Engineer: The target is the GpW protein from Alphaproteobacteria: MASVTEMQQRLEALLEARDSGALTVRHGDKSVTYRSDSEMAAAIASLEDRISAAQGLRPSRIIYPRTSKGY

The starting binder is an antibody Fv: VH: EVQLVESGPALVKPTQTLTLTCSFSGFSLSTSGGETSWIRQPPGKALEWLALIARRGSGPYITYSSSLKTRLTISKDTSKSQVVLTMTNMDPVDTATYYCARRVPRKSLSSPLKELWGRGTLVTVSS VL: QPVLTQPPSASGTPGQRVTISCSGSSSNTVIYLISWYQQVPGTAPKLLIYGNSRRASGVPDRFSGSKSATSASLAISGLQSEDEADYYCAATLLRRGRITVFGGGTKLTVL

Computed backbone of the complex, before any changes:
């Protein structure tokens, strides 16, 4: 099971790859290729939700629409 | 092999607009990803992050300090290998050394991150 | 709006282990990552630690970082005279569009 620390490191890695304009994330011999930036954004949002749940910071799994400031 | 050099005016009068340039040598911005940030430090005081420019998909990704975002604009000029920061309505409290910094893109995220800094440029704002 | 609080100073003698703390607010549900920077007076900052605990390229393993829910710590083991510098923690706030906030800095003196 991934610890909160491991998930946060994965989140940083995923954000760094996304912010380089890449769709492929490499970590050693492992790689993941996303079809689009939107797919990467969805993966990032899912990981953020898992981190919040693991820390007890998640008030609800139902997410209302937000303005464009979210990632 | 890669260097960042900040350039801009040493003296600015209150209300004027500051334009700072971060010039890259040893590689081309048009062929390399990565993110560039601007940070300032008033004399004898703490570091203050200002802005970041990177890339997401085919377009730029830009963020600003929450308190300064209405005064800041960051852009990239790939033909000149430069990143430009503009800050409007300068005030004496904006007197600081301004740094640019760049996180070098990694081929594998298992490799340690490298972050390069320019040596900084002092901007004095006085009447 | 989280504020990162660091002690204004710290000290140690050569060979000792010193720690520098960085405390933040947990008043919201914001996920953030901690970095640590070293600044020798008169020079630009240098990245030591990123992603809470990862060492940057070229940083010796006597520098280490850790983070709990609301605080972070930089540890320097085998303290050396060249470690005398200012140290800053920085938090990158992910839900606010990847913005960064610096702590006030800690002046480390090596006696």
């Amino acid at each position: 099971m991934a610890s909160v620390t491991e998930m946060q490191q994965r989140l940083e890695a995923l954000l760094e790859a996304r912010d380089s304009g890449a769709l492929t994330v490499r970590h050693g011999d492992k790689s993941v290729t996303y079809r689009s930036d939107s797919e990467m954004a969805a993966a990032i949002a899912s990981l953020e939700d898992r981190i919040s749940a693991a820390q007890g910071l998640r008030p609800s799994r139902i997410i209302y629409p937000r303005t464009s400031k979210g990632y | 092999e890669v260097q960042l050099v900040e350039s801009g005016p040493a003296l600015v009068k209150p209300t004027q607009t500051l334009t700072l340039t971060c010039s890259f040598s040893g590689f081309s911005l048009s062929t390399s990803g990565g993110e560039t940030s601007w940070i300032r430090q008033p004399p004898g005081k703490a570091l203050e992050w200002l802005a970041l420019i990177a890339r997401r998909g085919s377009g730029p990704y830009i963020t600003y300090s929450s308190s300064l975002k209405t005064r800041l604009t960051i852009s990239k000029d790939t033909s000149k290998s430069q990143v430009v920061l503009t800050m409007t309505n300068m005030d004496p409290v904006d007197t600081a050394t301004y740094y640019c910094a760049r996180r070098v893109p990694r081929k594998s995220l298992s490799s340690p991150l490298k972050e390069l800094w320019g040596r900084g440029t002092l901007v004095t704002v006085s009447s | 709006q989280p504020v990162l609080t660091q002690p204004p100073s710290a000290s140690g003698t050569p060979g000792q282990r010193v720690t520098i703390s960085c405390s933040g607010s947990s008043s919201n549900t914001v996920i953030y990552l901690i970095s640590w920077y070293q600044q020798v007076p008169g020079t630009a900052p240098k990245l030591l630690i990123y992603g809470n605990s990862r060492r940057a390229s070229g940083v010796p393993d006597r520098f280490s970082g850790s983070k709990s829910a609301t605080s972070a710590s930089l540890a320097i083991s085998g303290l050396q005279s060249e470690d005398e510098a200012d140290y800053y923690c920085a938090a990158t706030l992910l839900r606010r569009g990847r913005i960064t906030v610096f702590g006030g800095g800690t002046k480390l003196t090596v006696l």

How does it sit on the target?

Analyst: Every structure and outcome here is a computed prediction, so real binding may differ. Numbering is sequential along each chain; H: and L: mark the binder's heavy and light chains, and target residues have no prefix.

CDR-H2 lies against Arg18 through Gly21. H:Arg56 and L:Arg98 form salt bridges with Asp19, which also has H:Glu35 nearby. CDR-H3 pairs H:Arg106 with Glu16 and reaches the strand at Arg26. The light chain covers helical residues, including Leu11, Leu15 and Asp49. This is our first baseline.

Engineer: What does L:p.Tyr32Asn do in CDR-L1?

Analyst: It scores about level with the baseline and is not kept. The tyrosine only grazes Gln8, and asparagine finds no consistent partner, so there seems little to lose in this pose.

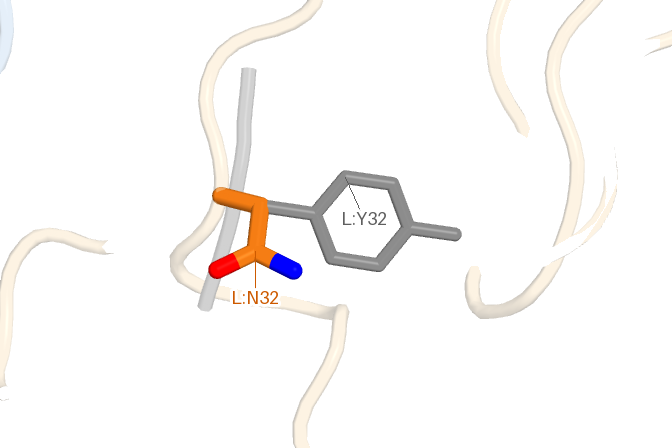
L:p.Tyr32Asn, with the old side chain gray and the new one orange; target residues, blue in close-ups, are too distant to appear. In every panel, a dashed line is a polar contact in that particular model; the text follows the consensus of the predictions, so the two can differ.

Engineer: And H:p.Glu35Pro in CDR-H1?

Analyst: The predicted effect is positive, and this becomes the baseline. Glutamate puts a negative charge beside Asp19, whereas proline is neutral and just brushes it. Relief of that repulsion plausibly helps, although H:Arg55 loses a hydrogen bond to the Ser20 backbone.

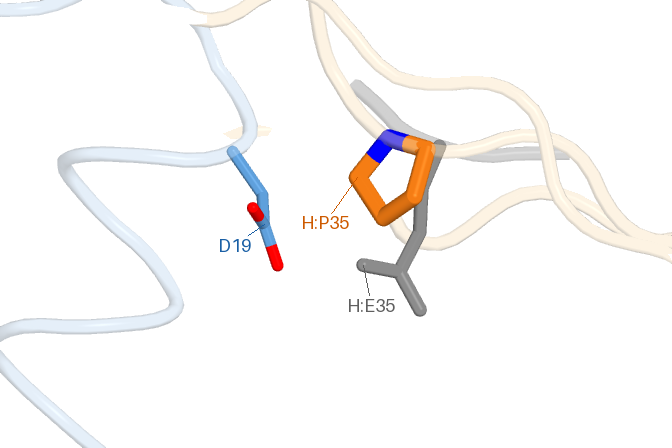
H:p.Glu35Pro beside the target's Asp19.

Engineer: How does L:p.Leu94Val fare in CDR-L3?

Analyst: Predicted affinity rises sharply, so the baseline now carries L:Val94 along with H:Pro35. Valine retains leucine's contacts with Leu11 and Leu15 and adds Glu48. Elsewhere, L:Leu33 meets Leu11, L:Arg95 hydrogen-bonds to the Ala45 backbone, and H:Leu109 meets His27. The shorter hydrophobic side chain may let neighboring loops settle closer to the helices.

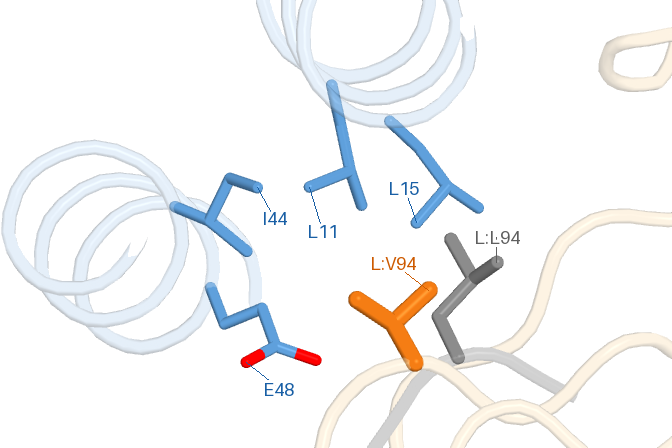
L:p.Leu94Val with target residues Leu11, Leu15, Ile44 and Glu48.

Engineer: What about L:p.Leu33Tyr in CDR-L1?

Analyst: It scores far below the baseline, so leucine stays. Both residues rest against Leu11 and Glu12, and tyrosine adds a hydrogen bond to the Gln8 backbone. However, L:Asn52 loses its own bond to Gln8, L:Val94 leaves Leu11, and H:Pro35 loses the close contact it now has with Asp19. The larger ring probably displaces its surroundings, costing more than the new bond returns.

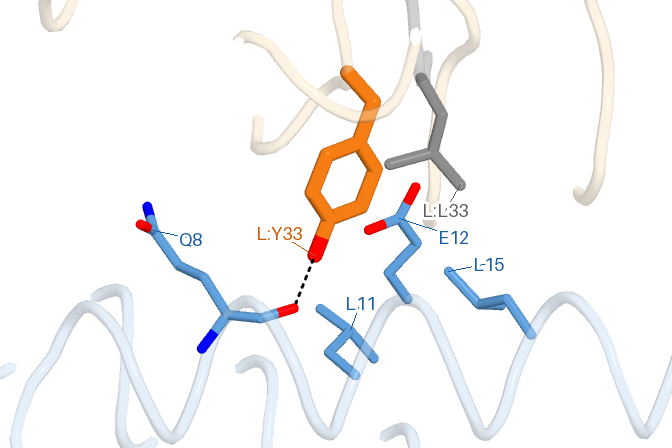
L:p.Leu33Tyr with target residues Gln8, Leu11, Glu12 and Leu15.

Engineer: What happens with H:p.Pro35Ser?

Analyst: It is predicted to destabilize the complex greatly and is dropped. Proline sits against Asp19, while serine hardly reaches it. H:Arg55 gains contact with Ser20, but packing is lost between H:Arg56 and Asp19, H:Pro105 and Ser20, and H:Leu109 and His27. Serine is also uncharged, which suggests that proline's shape or rigidity matters too.

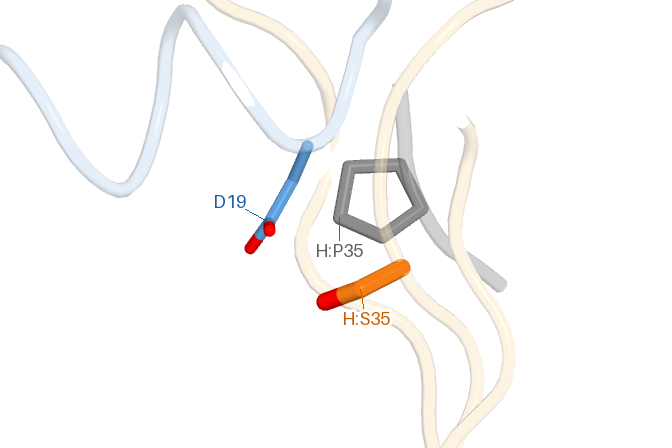
H:p.Pro35Ser beside the target's Asp19.

Engineer: And H:p.Ala54Val in CDR-H2?

Analyst: Predicted affinity falls steeply, and alanine remains. Either side chain touches Asp19, but with valine the adjacent H:Arg55 loses its backbone hydrogen bonds to Asp19 and Gly21, along with its packing against Gly21. H:Leu109 does gain contact with Glu16. I infer that the branched side chain wedges the two backbones apart.

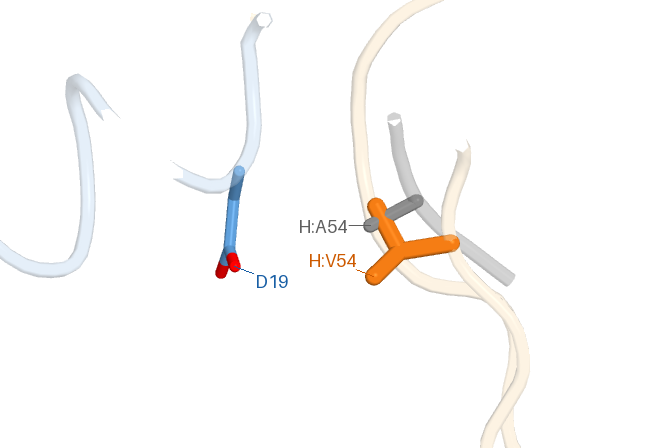
H:p.Ala54Val next to the target's Asp19.

Engineer: How does H:p.Pro35Tyr compare?

Analyst: The predicted effect is negative, so the baseline stands. Despite its size, tyrosine only skims Asp19. H:Ser110 replaces H:Leu109 against His27, H:Pro105 leaves Ser20, and L:Arg95 loses its bond to Ala45. Bulk apparently does not reproduce proline's fit.

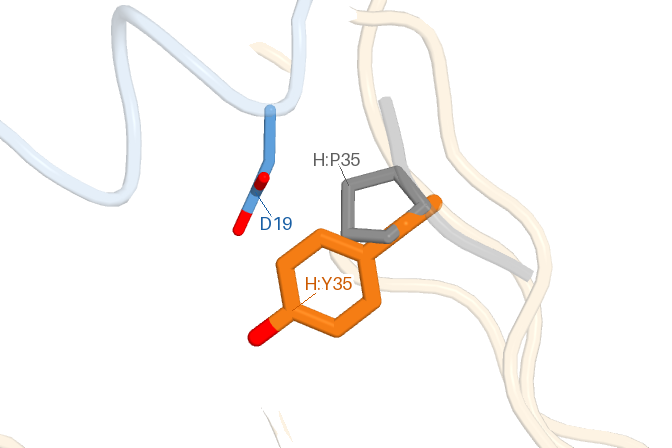
H:p.Pro35Tyr with the target's Asp19.

Engineer: What of H:p.Gly34Ser/L:p.Asn52Ala, in CDR-H1 and CDR-L2?

Analyst: This design scores below the baseline, and neither change is kept. H:Ser34, like glycine, makes only glancing contact with Asp19 and Ser20. L:Ala52 lacks the amide that hydrogen-bonds to Gln8 and has no stable partner. Some packing against Asp19, Ser20 and Leu11 also disappears. The missing bond could be responsible, but so could losing glycine's flexibility; the pair does not separate them.

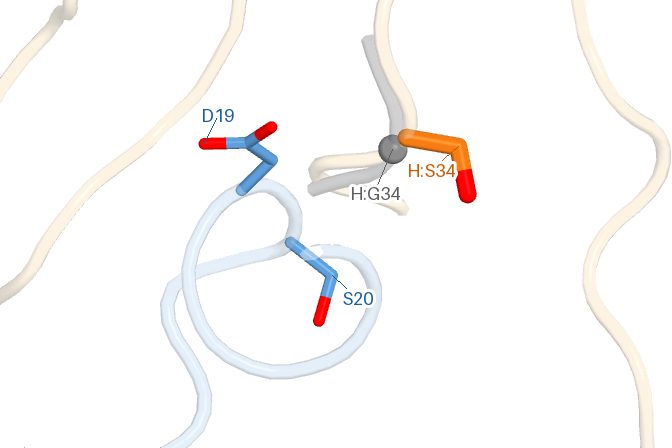
H:p.Gly34Ser with target residues Asp19 and Ser20.

Engineer: What does H:p.Gly33Tyr do in CDR-H1?

Analyst: Predicted affinity is essentially unchanged, and the baseline keeps glycine. Tyrosine lies against Ser20, where glycine scarcely meets Asp19 or Ser20, but H:Leu109 loses contact with His27. The gain and loss may offset each other.

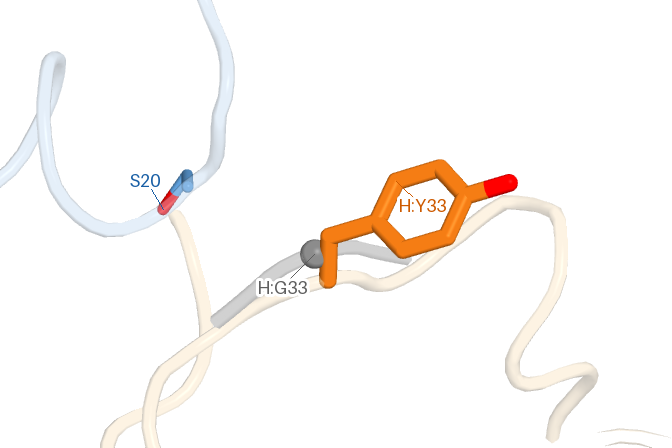
H:p.Gly33Tyr beside the target's Ser20.

Engineer: And H:p.Arg56Thr in CDR-H2?

Analyst: The predicted effect is strongly negative, so arginine stays. It lies along Arg18 and Asp19 and forms a salt bridge with the latter; short, neutral threonine retains only the Arg18 contact. Other heavy-chain contacts with Asp19, Ser20 and Gly21 go too, though H:Ser58 gains a hydrogen bond to Asp37. Arginine's reach and charge pairing seem to outweigh any repulsion from Arg18.

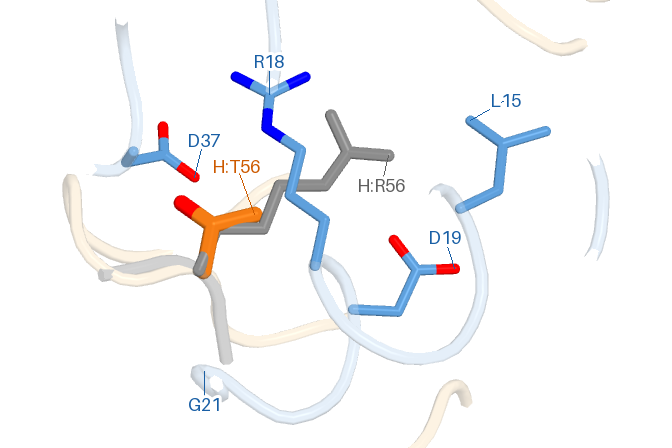
H:p.Arg56Thr with target residues Leu15, Arg18, Asp19, Gly21 and Asp37.

Engineer: How about the neighboring change, H:p.Arg55Lys?

Analyst: Its predicted effect is roughly neutral, and it is not adopted. Lysine preserves the backbone hydrogen bonds to Asp19 and Gly21 and still rests against Gly21. Those bonds use main-chain atoms, which probably explains why a similar side chain serves equally well.

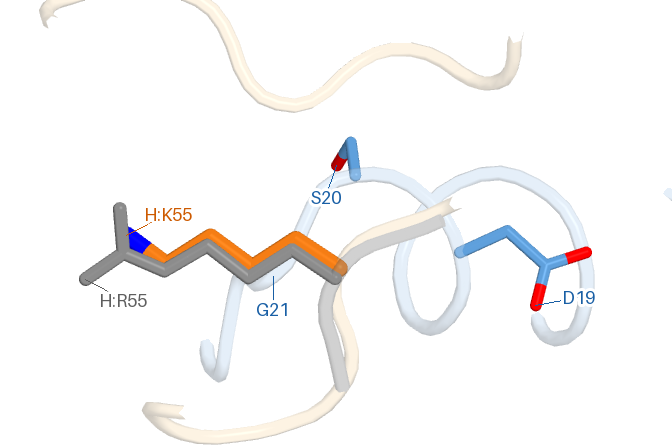
H:p.Arg55Lys with target residues Asp19, Ser20 and Gly21.

Engineer: What comes of L:p.Leu33Gln/L:p.Arg95Lys?

Analyst: Together they are predicted to destabilize the complex severely, and both are discarded. Polar glutamine gives up leucine's close fit against Leu11 and Glu12. Lysine still touches Glu48 but loses arginine's salt bridges to Glu48 and Asp49 and its hydrogen bonds to Ala45 and Glu48. H:Pro35 also slips from Asp19, and L:Ile31 from Ser52. Keeping the charge does not preserve the network here, though either change could drive the decline.

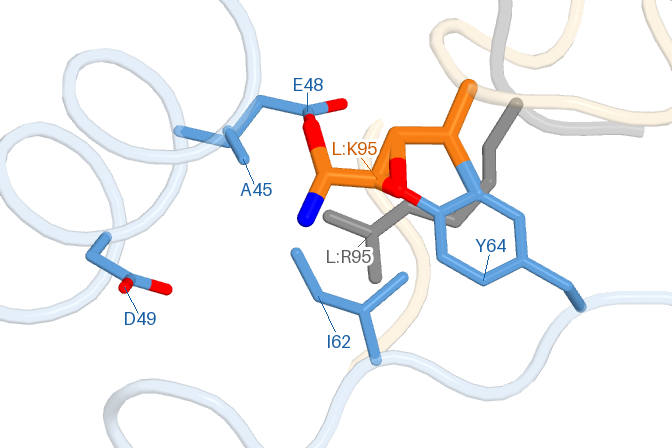
L:p.Arg95Lys with target residues Ala45, Glu48, Asp49, Ile62 and Tyr64.

Engineer: And H:p.Arg56Tyr/H:p.Ser108Thr, in CDR-H2 and CDR-H3?

Analyst: The pair scores far below the baseline and is set aside. Tyrosine still lies along Arg18 and Asp19 but cannot form the salt bridge. Threonine keeps serine's hydrogen bond to the Gly28 backbone, while H:Pro105 loses Ser20. The lost charge is the likelier cause, consistent with H:p.Arg56Thr, but neither change here is isolated.

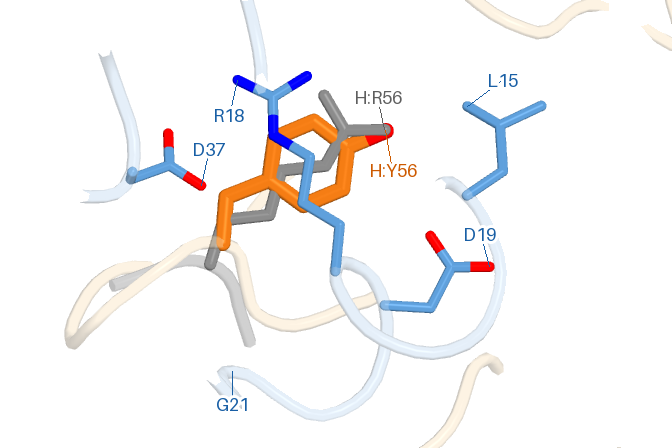
H:p.Arg56Tyr with target residues Leu15, Arg18, Asp19, Gly21 and Asp37.

Engineer: What does H:p.Pro35Ala give?

Analyst: Predicted affinity falls, and proline is retained. Alanine makes only faint contact with Asp19, while H:Pro105 parts from Ser20 and H:Leu109 from His27. Serine and tyrosine share those losses, suggesting that proline helps position CDR-H3 as well as touching Asp19.

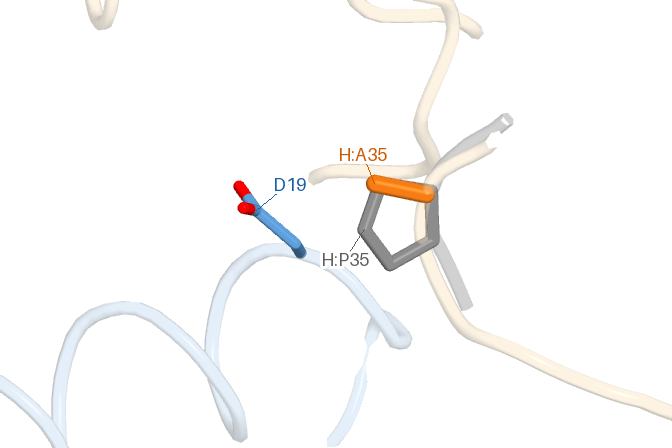
H:p.Pro35Ala beside the target's Asp19.

Engineer: How does H:p.Gly57Asn/H:p.Leu109Gly fare, in CDR-H2 and CDR-H3?

Analyst: It is predicted to stabilize the complex and becomes the baseline. H:Gly57 only brushes Gly21 and Asp37, whereas asparagine settles against Leu23, and the adjacent H:Ser58 now touches and hydrogen-bonds to Asp37. H:Gly109 surrenders leucine's contacts with Ala13 and His27 and its backbone bond to Arg26. H:Ser108 loses its Gly28 bond, and H:Arg55 its Asp19 bond and Gly21 packing. With so many losses, the contacts do not fully explain the gain, and neither change can take sole credit.

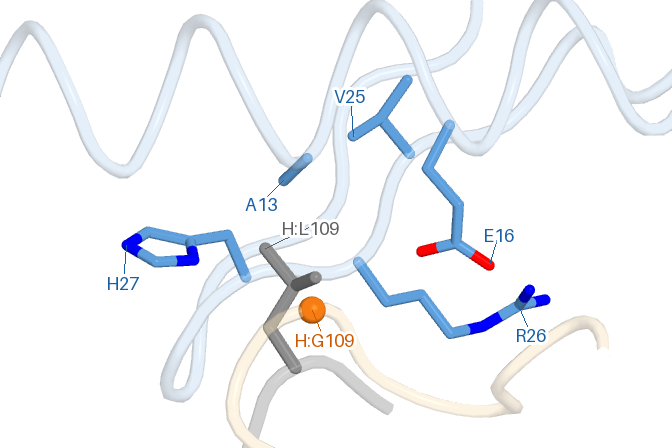
H:p.Leu109Gly with target residues Ala13, Glu16, Val25, Arg26 and His27.

Engineer: Which design is best overall?

Analyst: The one carrying H:p.Glu35Pro/H:p.Gly57Asn/H:p.Leu109Gly/L:p.Leu94Val: VH: EVQLVESGPALVKPTQTLTLTCSFSGFSLSTSGGPTSWIRQPPGKALEWLALIARRNSGPYITYSSSLKTRLTISKDTSKSQVVLTMTNMDPVDTATYYCARRVPRKSGSSPLKELWGRGTLVTVSS VL: QPVLTQPPSASGTPGQRVTISCSGSSSNTVIYLISWYQQVPGTAPKLLIYGNSRRASGVPDRFSGSKSATSASLAISGLQSEDEADYYCAATLVRRGRITVFGGGTKLTVL

It scores far above the start, and its interface is predicted with confidence.

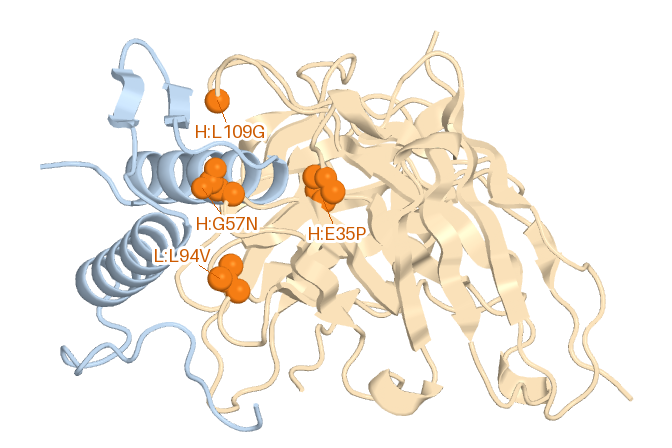
The whole final complex, with the target pale blue, the binder pale orange and side chains that differ from the start as orange spheres.

Engineer: So what does this target want from a binder?

Analyst: The predictions favor surrounding Asp19 with positive charge and compact side chains: H:Arg56 and L:Arg98 for salt bridges, rigid H:Pro35, and small H:Ala54. H:Arg55 bonds through its backbone and tolerates lysine, while polar H:Asn57 and H:Ser58 extend the final interface to Leu23 and Asp37.

Around Leu11 and Leu15, they favor modest hydrophobic residues, L:Leu33 and L:Val94. Nearby, L:Arg95 pairs with Glu48 and Asp49, H:Arg106 with Glu16, and L:Asn52 with Gln8. L:Tyr32 ends up contacting Leu11, Glu48, Ile51 and Ser52, so its early tolerance of change may no longer hold.

They disfavor an acid beside Asp19, replacing H:Pro35, removing the charge of H:Arg56, and adding bulk at H:Ala54 or L:Leu33, even when that bulk brings a new contact.